The target site on this Allosphingosinicella heme oxygenase poses a mixed chemical problem. Its helices present leucines, a tryptophan and small glycines alongside acidic and basic residues, so a binder must cover nonpolar surface while accommodating polar groups that would otherwise meet water.

Target sequence: MSTRAALRARTAEEHERVDALFGRFDLASEDGYRGFLAAQAGAFLPIEEALDAAGIGDLVPDWHERRRGDALRADLSRLGVAIPDGAHPVFAGEADVLGALYVLEGSRLGGSLLKKSIQADFPRAFLDAPQPPGAWRKLLALIDVTLNRPDQTDRAVEAACMVFGAFESSGARVLELGRA

Starting minibinder, 75 residues: GFDEKAKEIAEILKKDAYAAFEELMKIDGVDDKAEVLAKVIRRSTTQNSLSLLYKVQESDDEDAEKIIDKALDLL

This is the structural model for those sequences.
Amino acid sequence: MSTRAALRARTAEEHERVDALFGRFDLASEDGYRGFLAAQAGAFLPIEEALDAAGIGDLVPDWHERRRGDALRADLSRLGVAIPDGAHPVFAGEADVLGALYVLEGSRLGGSLLKKSIQADFPRAFLDAPQPPGAWRKLLALIDVTLNRPDQTDRAVEAACMVFGAFESSGARVLELGRA
Amino acid sequence: GFDEKAKEIAEILKKDAYAAFEELMKIDGVDDKAEVLAKVIRRSTTQNSLSLLYKVQESDDEDAEKIIDKALDLL
Repeated sequence: MSTRAALRARTAEEHERVDALFGRFDLASEDGYRGFLAAQAGAFLPIEEALDAAGIGDLVPDWHERRRGDALRADLSRLGVAIPDGAHPVFAGEADVLGALYVLEGSRLGGSLLKKSIQADFPRAFLDAPQPPGAWRKLLALIDVTLNRPDQTDRAVEAACMVFGAFESSGARVLELGRA
Repeated sequence: GFDEKAKEIAEILKKDAYAAFEELMKIDGVDDKAEVLAKVIRRSTTQNSLSLLYKVQESDDEDAEKIIDKALDLL
């Protein structure tokens, strides 16, 4: 089984839970959208910063075109949402880095569907952030070429599961704070 | 027409995202696939729509990104 196939199969449940959780935000309302972006920030920002610290730009040549953290920070600032403090993971190698990036880039599809629900005047730089052409297929090809041993596959899956877990924890935390 | 095909696929999608994906991909042409996909999304829950979209994204079809992008643009 290729590493891309293992990532798909072995993270499917985590992915489904995160999508279901983030689907609970009412993106048509400003408060719901604030919550959605806060929940994204609690995981996305520390993970992207950890990827930067791990030297991802050396491994992924188009990394600078894939980054969305500044767009998310700009949206939060316009909405008056404080960026939460959070622990940064440490990525130790190529398998960790690519497993984490798989989750961040795969999440763009969910965001693209969900953004159809937000009002036209909401700041949406994060959800509208462009991808380089063929970015997803290029990432999957890089994953399979770079991560061709079973131990590398396992490390990538573990990193992807951790990243999904971070999004799930952040989303759950924000939904609890908003409960009346 | 495509409305009837989309209704059929949306019903399948309630129970089996892979089967819905296979029916969608039988349609010839990127534009027609995208039109039907958009219609299925309009008839489906967000969760079911994501399940189908991920099946298209995960496929080895060289046009998968175009199909998805065009469908989302039609929404």

All structures and binding outcomes here are computed, and none is measured. Each mutant is built from, and compared with, the working design, meaning the best binder up to that point.

## Mutant 1: E62M and L72E

Binder Glu62, in a loop, has no stable contact, while Leu72 in helix 5 rests on target Leu113 and makes a backbone hydrogen bond with Lys116. Predicted engagement of the target by this mutant wanes sharply. Met62 replaces binder Asp61 as a backbone partner of target Arg137, and Glu72 trades both leucine contacts for target Ser112. Placing a charge beside nonpolar Leu113 is a plausible cost, though neither change is tested alone.

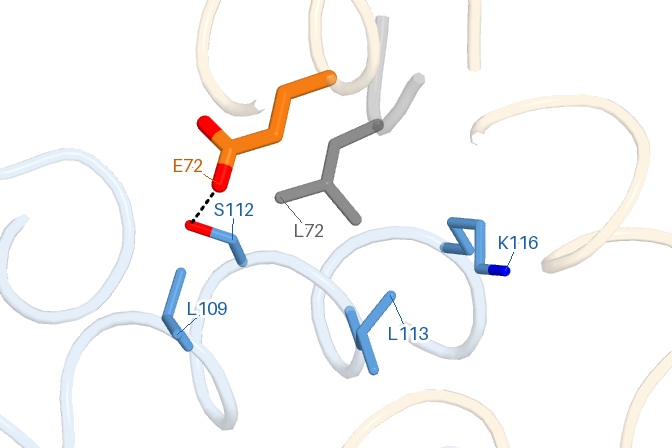
L72E near target Ser112, Leu113 and Lys116, with the old side chain gray, the new one orange and target residues blue. These views use one predicted model apiece and draw its polar contacts as dashes; the text goes by what most predictions agree on, which may be fewer bonds.

## Mutant 2: Y54R and E58P

In binder helix 4, Tyr54 hydrogen-bonds to target His15 and lies against His15 and Leu109, while Glu58 forms a salt bridge with target Arg8. The computed result is weaker binding. Arg54 pairs with target Asp19 and touches His15 and Glu16, but loses the hydrogen bond and Leu109. Pro58 meets Arg8 without a complementary charge and may also strain the helix.

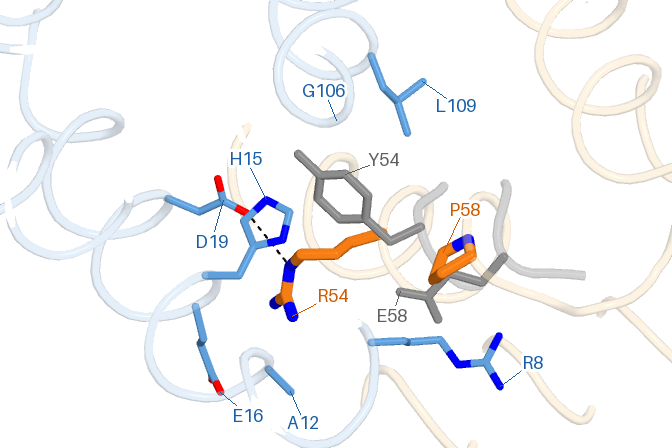
Y54R and E58P with target Arg8, His15, Glu16, Asp19 and Leu109.

## Mutant 3: Y54M

Binder Tyr54, the partner of target His15 and Leu109, now changes alone. With Y54M, the binder is expected to bind worse. Met54 retains only packing against His15, although binder Leu50 picks up Leu109. The tyrosine's ring, its hydroxyl or both probably supply something that a flexible, nonpolar side chain cannot.

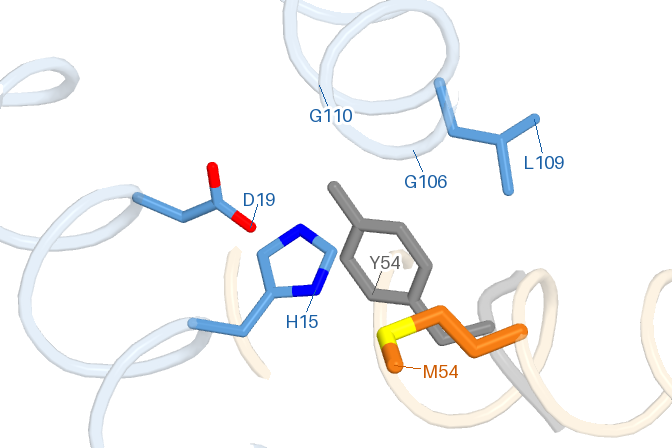
Y54M with target His15, Asp19 and Leu109.

## Mutant 4: Y54Q, D61L and E65R

Tyr54 changes together with binder Asp61, which has a backbone hydrogen bond with target Arg137, and Glu65, which grazes target Gly134, Trp136 and Arg137. The mutant shows a large loss in predicted affinity. Gln54 only skims the target, Leu61 has no lasting contact, and Arg65 hydrogen-bonds to target Gln131. The new bond apparently cannot make up for the lost attachments.

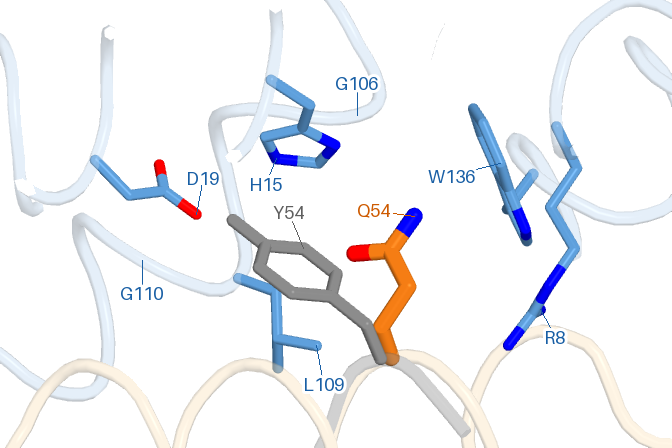
Y54Q with target Arg8, His15, Gly106 and Leu109.

## Mutant 5: Q57R

Gln57, in binder helix 4, lies against target Leu109 and Trp136. Q57R strengthens predicted binding, and this mutant becomes the working design. Arg57 keeps both contacts and reaches target Gly106, hydrogen-bonding to its backbone, while binder Glu65 settles against target Arg137. Arginine likely suits the position because its long stem covers nonpolar surface and its tip can donate a hydrogen bond beyond it.

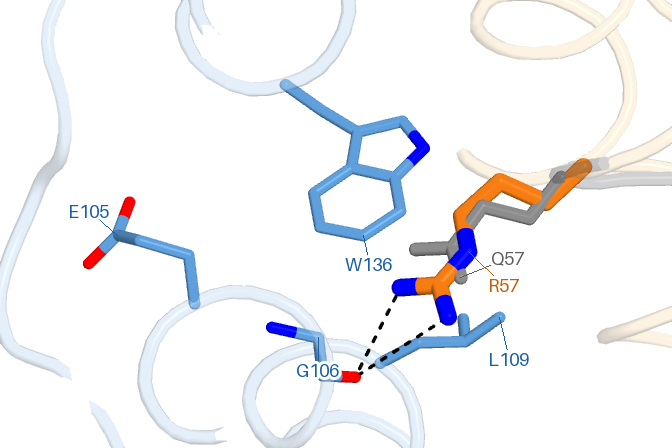
Q57R with target Gly106, Leu109 and Trp136.

## Mutant 6: Q47A, Y54L and E62Q

Binder Gln47 brushes target Glu16 and Ala20, and Glu62 brushes target Arg137. Tyr54 now hydrogen-bonds to both His15 and Asp19 of the target. Following these changes, modelled binding is greatly reduced. Ala47 and Gln62 make little or no contact, while Leu54 keeps only target Leu109. Losing the tyrosine's polar bonds is the likeliest cause, although the changes are not separated.

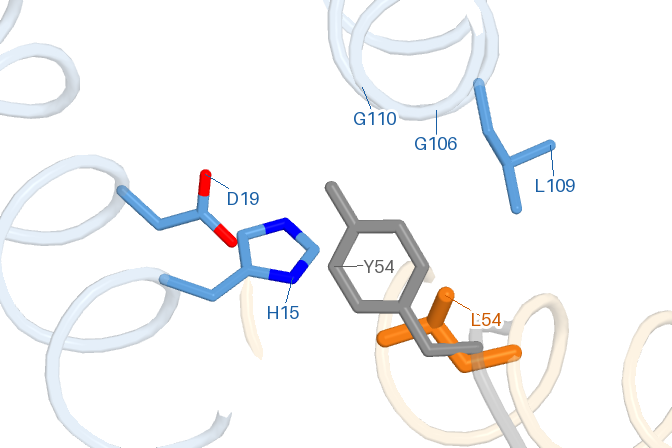
Y54L with target His15, Asp19 and Leu109.

## Mutant 7: L50H

Leu50, in binder helix 4, sits against target Asp19 and Leu113. Predicted engagement falls steeply with L50H. His50 touches target Leu109 and Leu113, and binder Leu72 loses its hold on Leu113 and Lys116. Binder Ser49 and Glu65 gain contacts, but a polar ring probably fits poorly among the target's leucines.

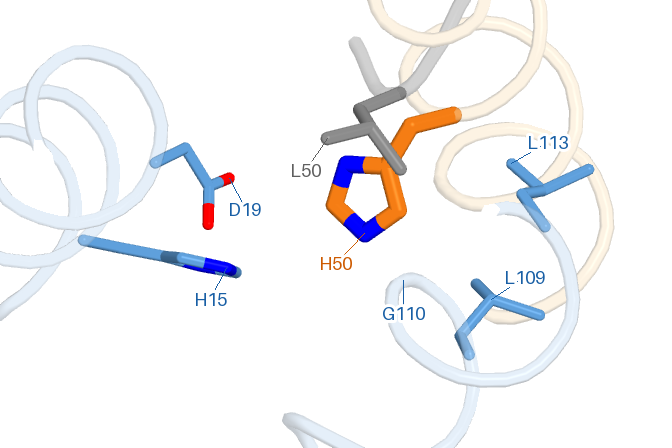
L50H with target Asp19, Leu109 and Leu113.

## Mutant 8: L50P, Y54F and E62Q

These changes affect binder Leu50 (against target Asp19 and Leu113), Tyr54 (bonded to target His15 and Asp19) and the peripheral Glu62. Computed binding is much weaker. Pro50 keeps only Leu113, Phe54 preserves the ring's packing without its hydrogen bonds, and Gln62 has no stable partner. Both the missing hydroxyl and a proline within helix 4 may contribute.

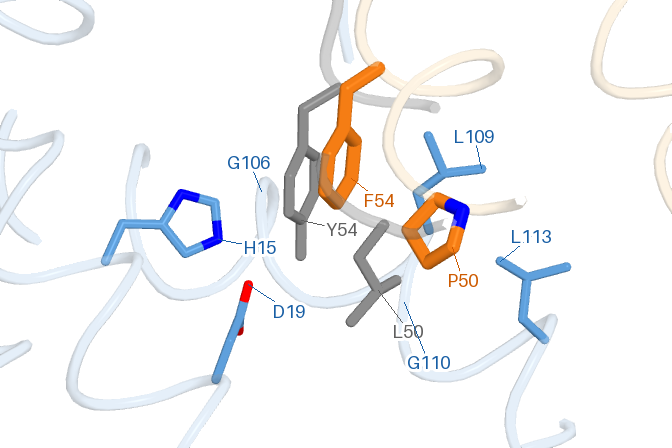
Y54F and L50P with target His15, Asp19, Leu109 and Leu113.

## Mutant 9: R57Y

Binder Arg57 bonds to the backbone of target Gly106 and covers Leu109 and Trp136. With R57Y, the binder is expected to bind far worse. Tyr57 still covers both but exchanges the Gly106 bond for a backbone bond with target Arg137. Binder Tyr54 gives up its His15 bond and finds the target backbone at Gly106 and Gly110, suggesting that the new ring disturbs the neighbouring fit.

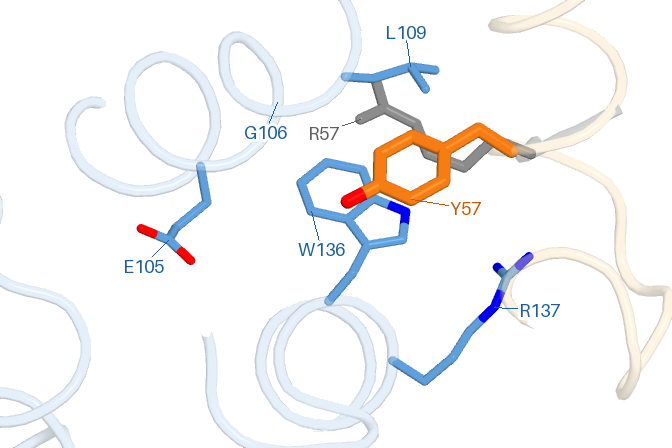
R57Y with target Gly106, Leu109, Trp136 and Arg137.

## Mutant 10: L53M and R57H

Binder Leu53, in helix 4, touches target Leu109 and Leu113, one turn from Arg57 and its bond to target Gly106. The mutant shows a large drop in computed affinity. Met53 keeps the leucine's partners, and His57 hydrogen-bonds to target Trp136 instead of Gly106. Histidine may be too short to replace arginine, and binder Asp61 also loses its bond with target Arg137.

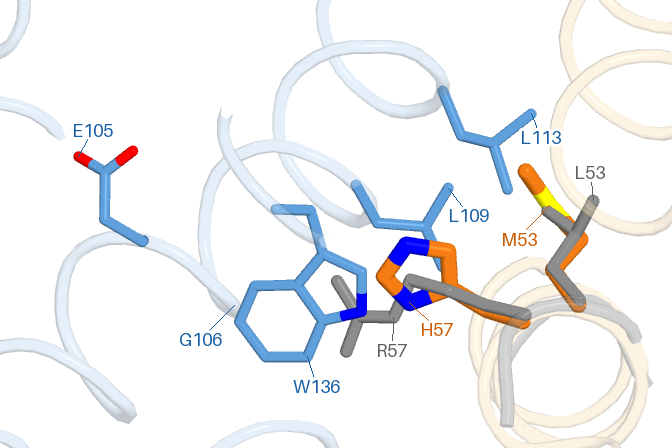
R57H and L53M with target Gly106, Leu109, Leu113 and Trp136.

## Mutant 11: L53F and R57F

Binder Leu53 and Arg57, which share target Leu109, both become phenylalanine. The pair greatly weakens predicted binding. Both rings keep the nonpolar partners, and Phe57 gains a backbone bond with target Trp136, but the bonds to target Gly106 and, from Tyr54, to His15 disappear. Added nonpolar bulk seems a poor substitute for them.

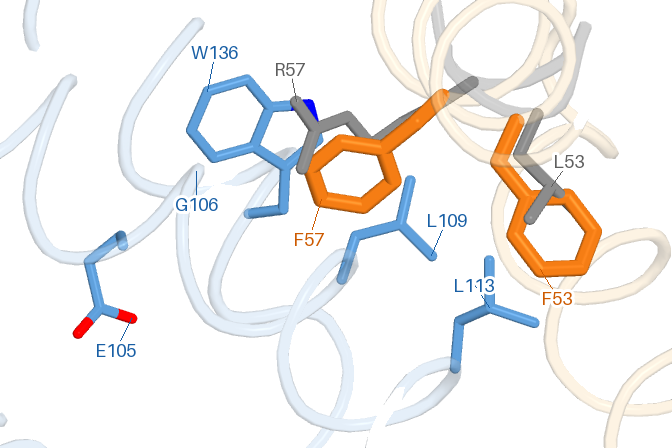
R57F and L53F with target Gly106, Leu109, Leu113 and Trp136.

## Mutant 12: L53W and R57H

Tryptophan replaces binder Leu53 beside target Leu109 and Leu113, and histidine again replaces the arginine that reaches target Gly106. Following these changes, modelled binding is sharply reduced. Trp53 bonds to the Leu109 backbone and His57 to target Trp136, while binder Leu72 leaves Leu113. The missing bond from position 57 to Gly106 is again a likely cause, so the effect of position 53 itself remains unclear.

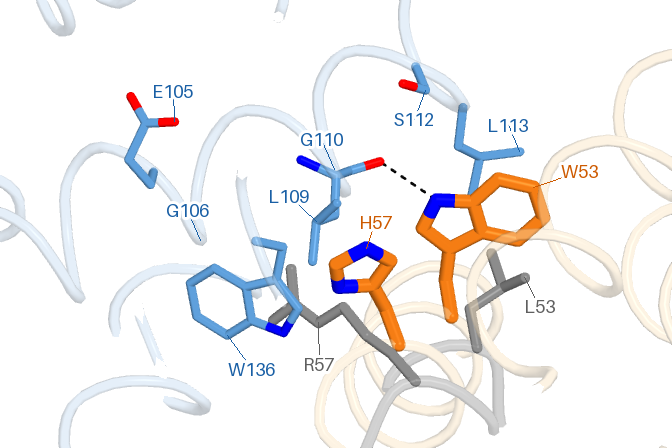
R57H and L53W with target Gly106, Leu109, Leu113 and Trp136.

## Mutant 13: E65Q

Glu65, in binder helix 5, rests against target Arg137. Predicted engagement persists essentially unchanged with E65Q, and the working design keeps glutamate. Gln65 has no stable contact, which suggests that neither the charge nor this contact contributes much.

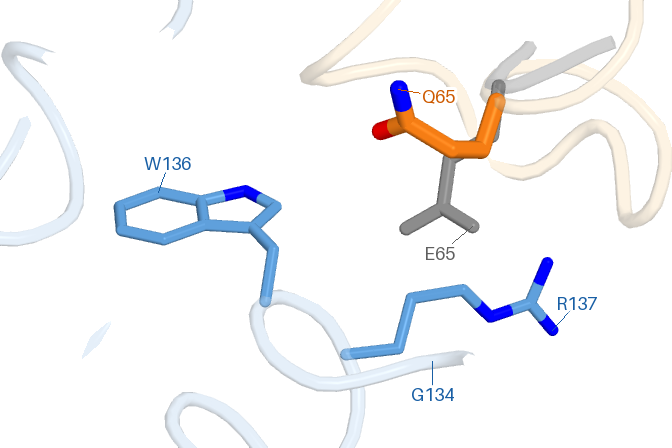
E65Q with target Gly134, Trp136 and Arg137.

## Mutant 14: T46I, Q47L and E58D

In binder helix 4, Thr46 grazes target Leu113 and Leu114, Gln47 grazes Glu16 and Ala20, and Glu58 pairs with Arg8. Computed binding is tighter, and all three changes enter the working design. Ile46 now packs against both leucines, and Leu47 against target Asp19 and Ala20. Asp58 touches Arg8 without the salt bridge and bonds to target Trp136, while binder Ser59 gains a backbone bond with Arg137. Wider nonpolar coverage is a plausible reason, but no single change can be credited.

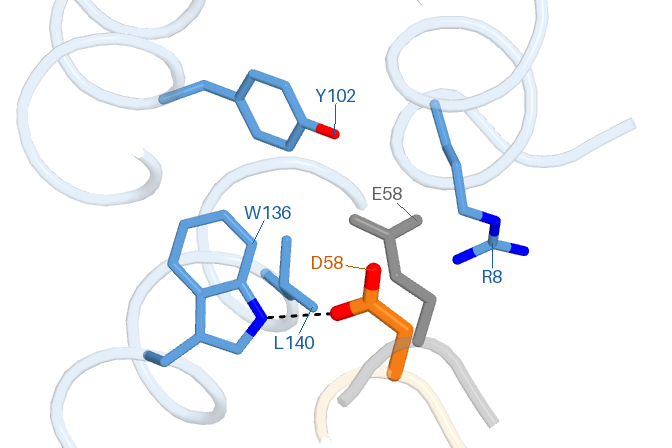
E58D with target Arg8, Tyr102, Trp136 and Leu140.

## Mutant 15: I46L and K55E

Binder Ile46 covers target Leu113 and Leu114, whereas Lys55, in the same helix, has no lasting contact. The mutant shows a gain in predicted affinity, and both changes are carried forward. Leu46 keeps the same partners, and Glu55 forms a salt bridge with target Arg8. Reversing the charge near that arginine probably helps, although leucine may also fit better.

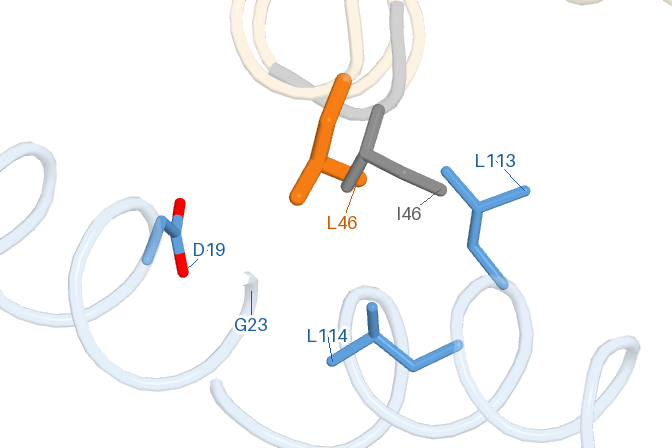
I46L with target Leu113 and Leu114.

## Mutant 16: D73E

Asp73, in binder helix 5, makes only glancing contact with target Lys116. D73E leaves predicted binding about the same and is not retained. Glu73 finds no stable partner, consistent with a peripheral position, and binder Asp61 loses its bond with target Arg137 at no evident cost.

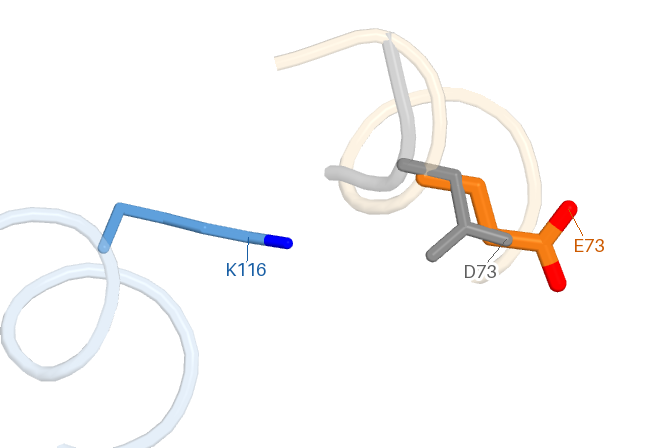
D73E with target Lys116.

## Mutant 17: L46T and R57Q

Binder Leu46, on target Leu113 and Leu114, and Arg57, bonded to target Gly106, revert to their starting residues. With both changes, the binder is expected to bind far worse. Thr46 scarcely reaches the leucines, and Gln57 keeps target Leu109 and Trp136 but loses Gly106. This agrees with the earlier effect of Q57R alone, and reduced packing at position 46 may add to the loss.

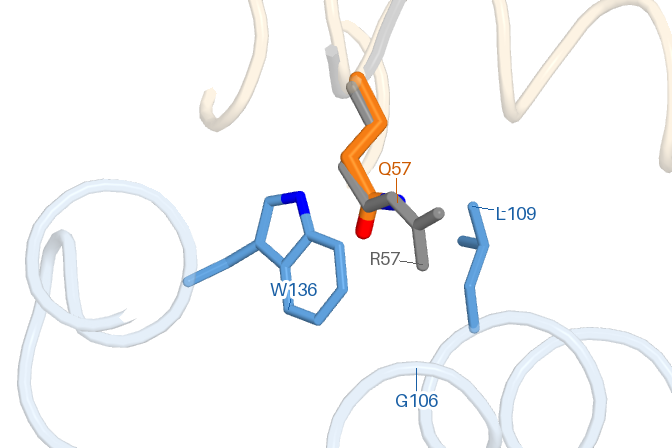
R57Q with target Gly106, Leu109 and Trp136.

## The final design and what the predictions favor

The best design is mutant 15, which carries T46L, Q47L, K55E, Q57R and E58D. It is predicted to bind far better than the starting binder, and its interface is modelled with confidence.

Final sequence: GFDEKAKEIAEILKKDAYAAFEELMKIDGVDDKAEVLAKVIRRSTLLNSLSLLYEVRDSDDEDAEKIIDKALDLL

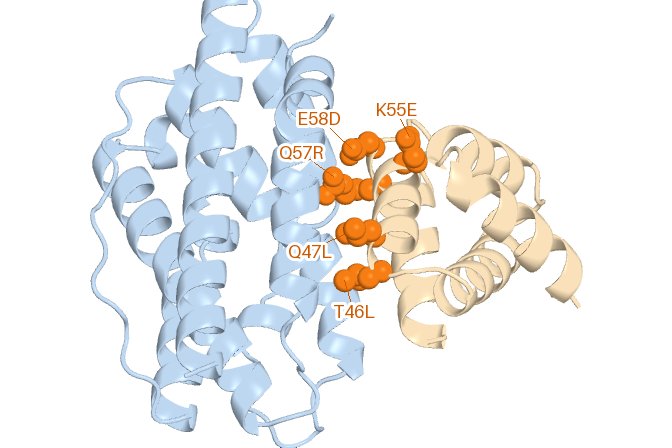
The final complex, with the target pale blue, the binder pale orange and side chains that differ from the start as orange spheres.

The predictions favor an interface carried by binder helix 4. Leucines at 46, 50 and 53, supported by Leu72, cover the target's Leu109, Leu113 and Leu114, and Leu47 extends the packing to target Asp19 and Ala20. Position 54 calls for tyrosine, which combines ring packing with hydrogen bonds to target His15 and Asp19. Position 57 calls for arginine, long enough to cross target Leu109 and Trp136 and bond to the Gly106 backbone. Acidic residues at 55 and 58 both pair with target Arg8 in the final model, though they, like the leucines at 46 and 47, enter only in combined changes.

Conservative changes at binder positions 65 and 73 matter little. The predictions disfavor histidine at 50, replacement of Tyr54 and rings at 57. On the less direct evidence of combined changes, they also argue against proline in helix 4 and an acidic residue at 72.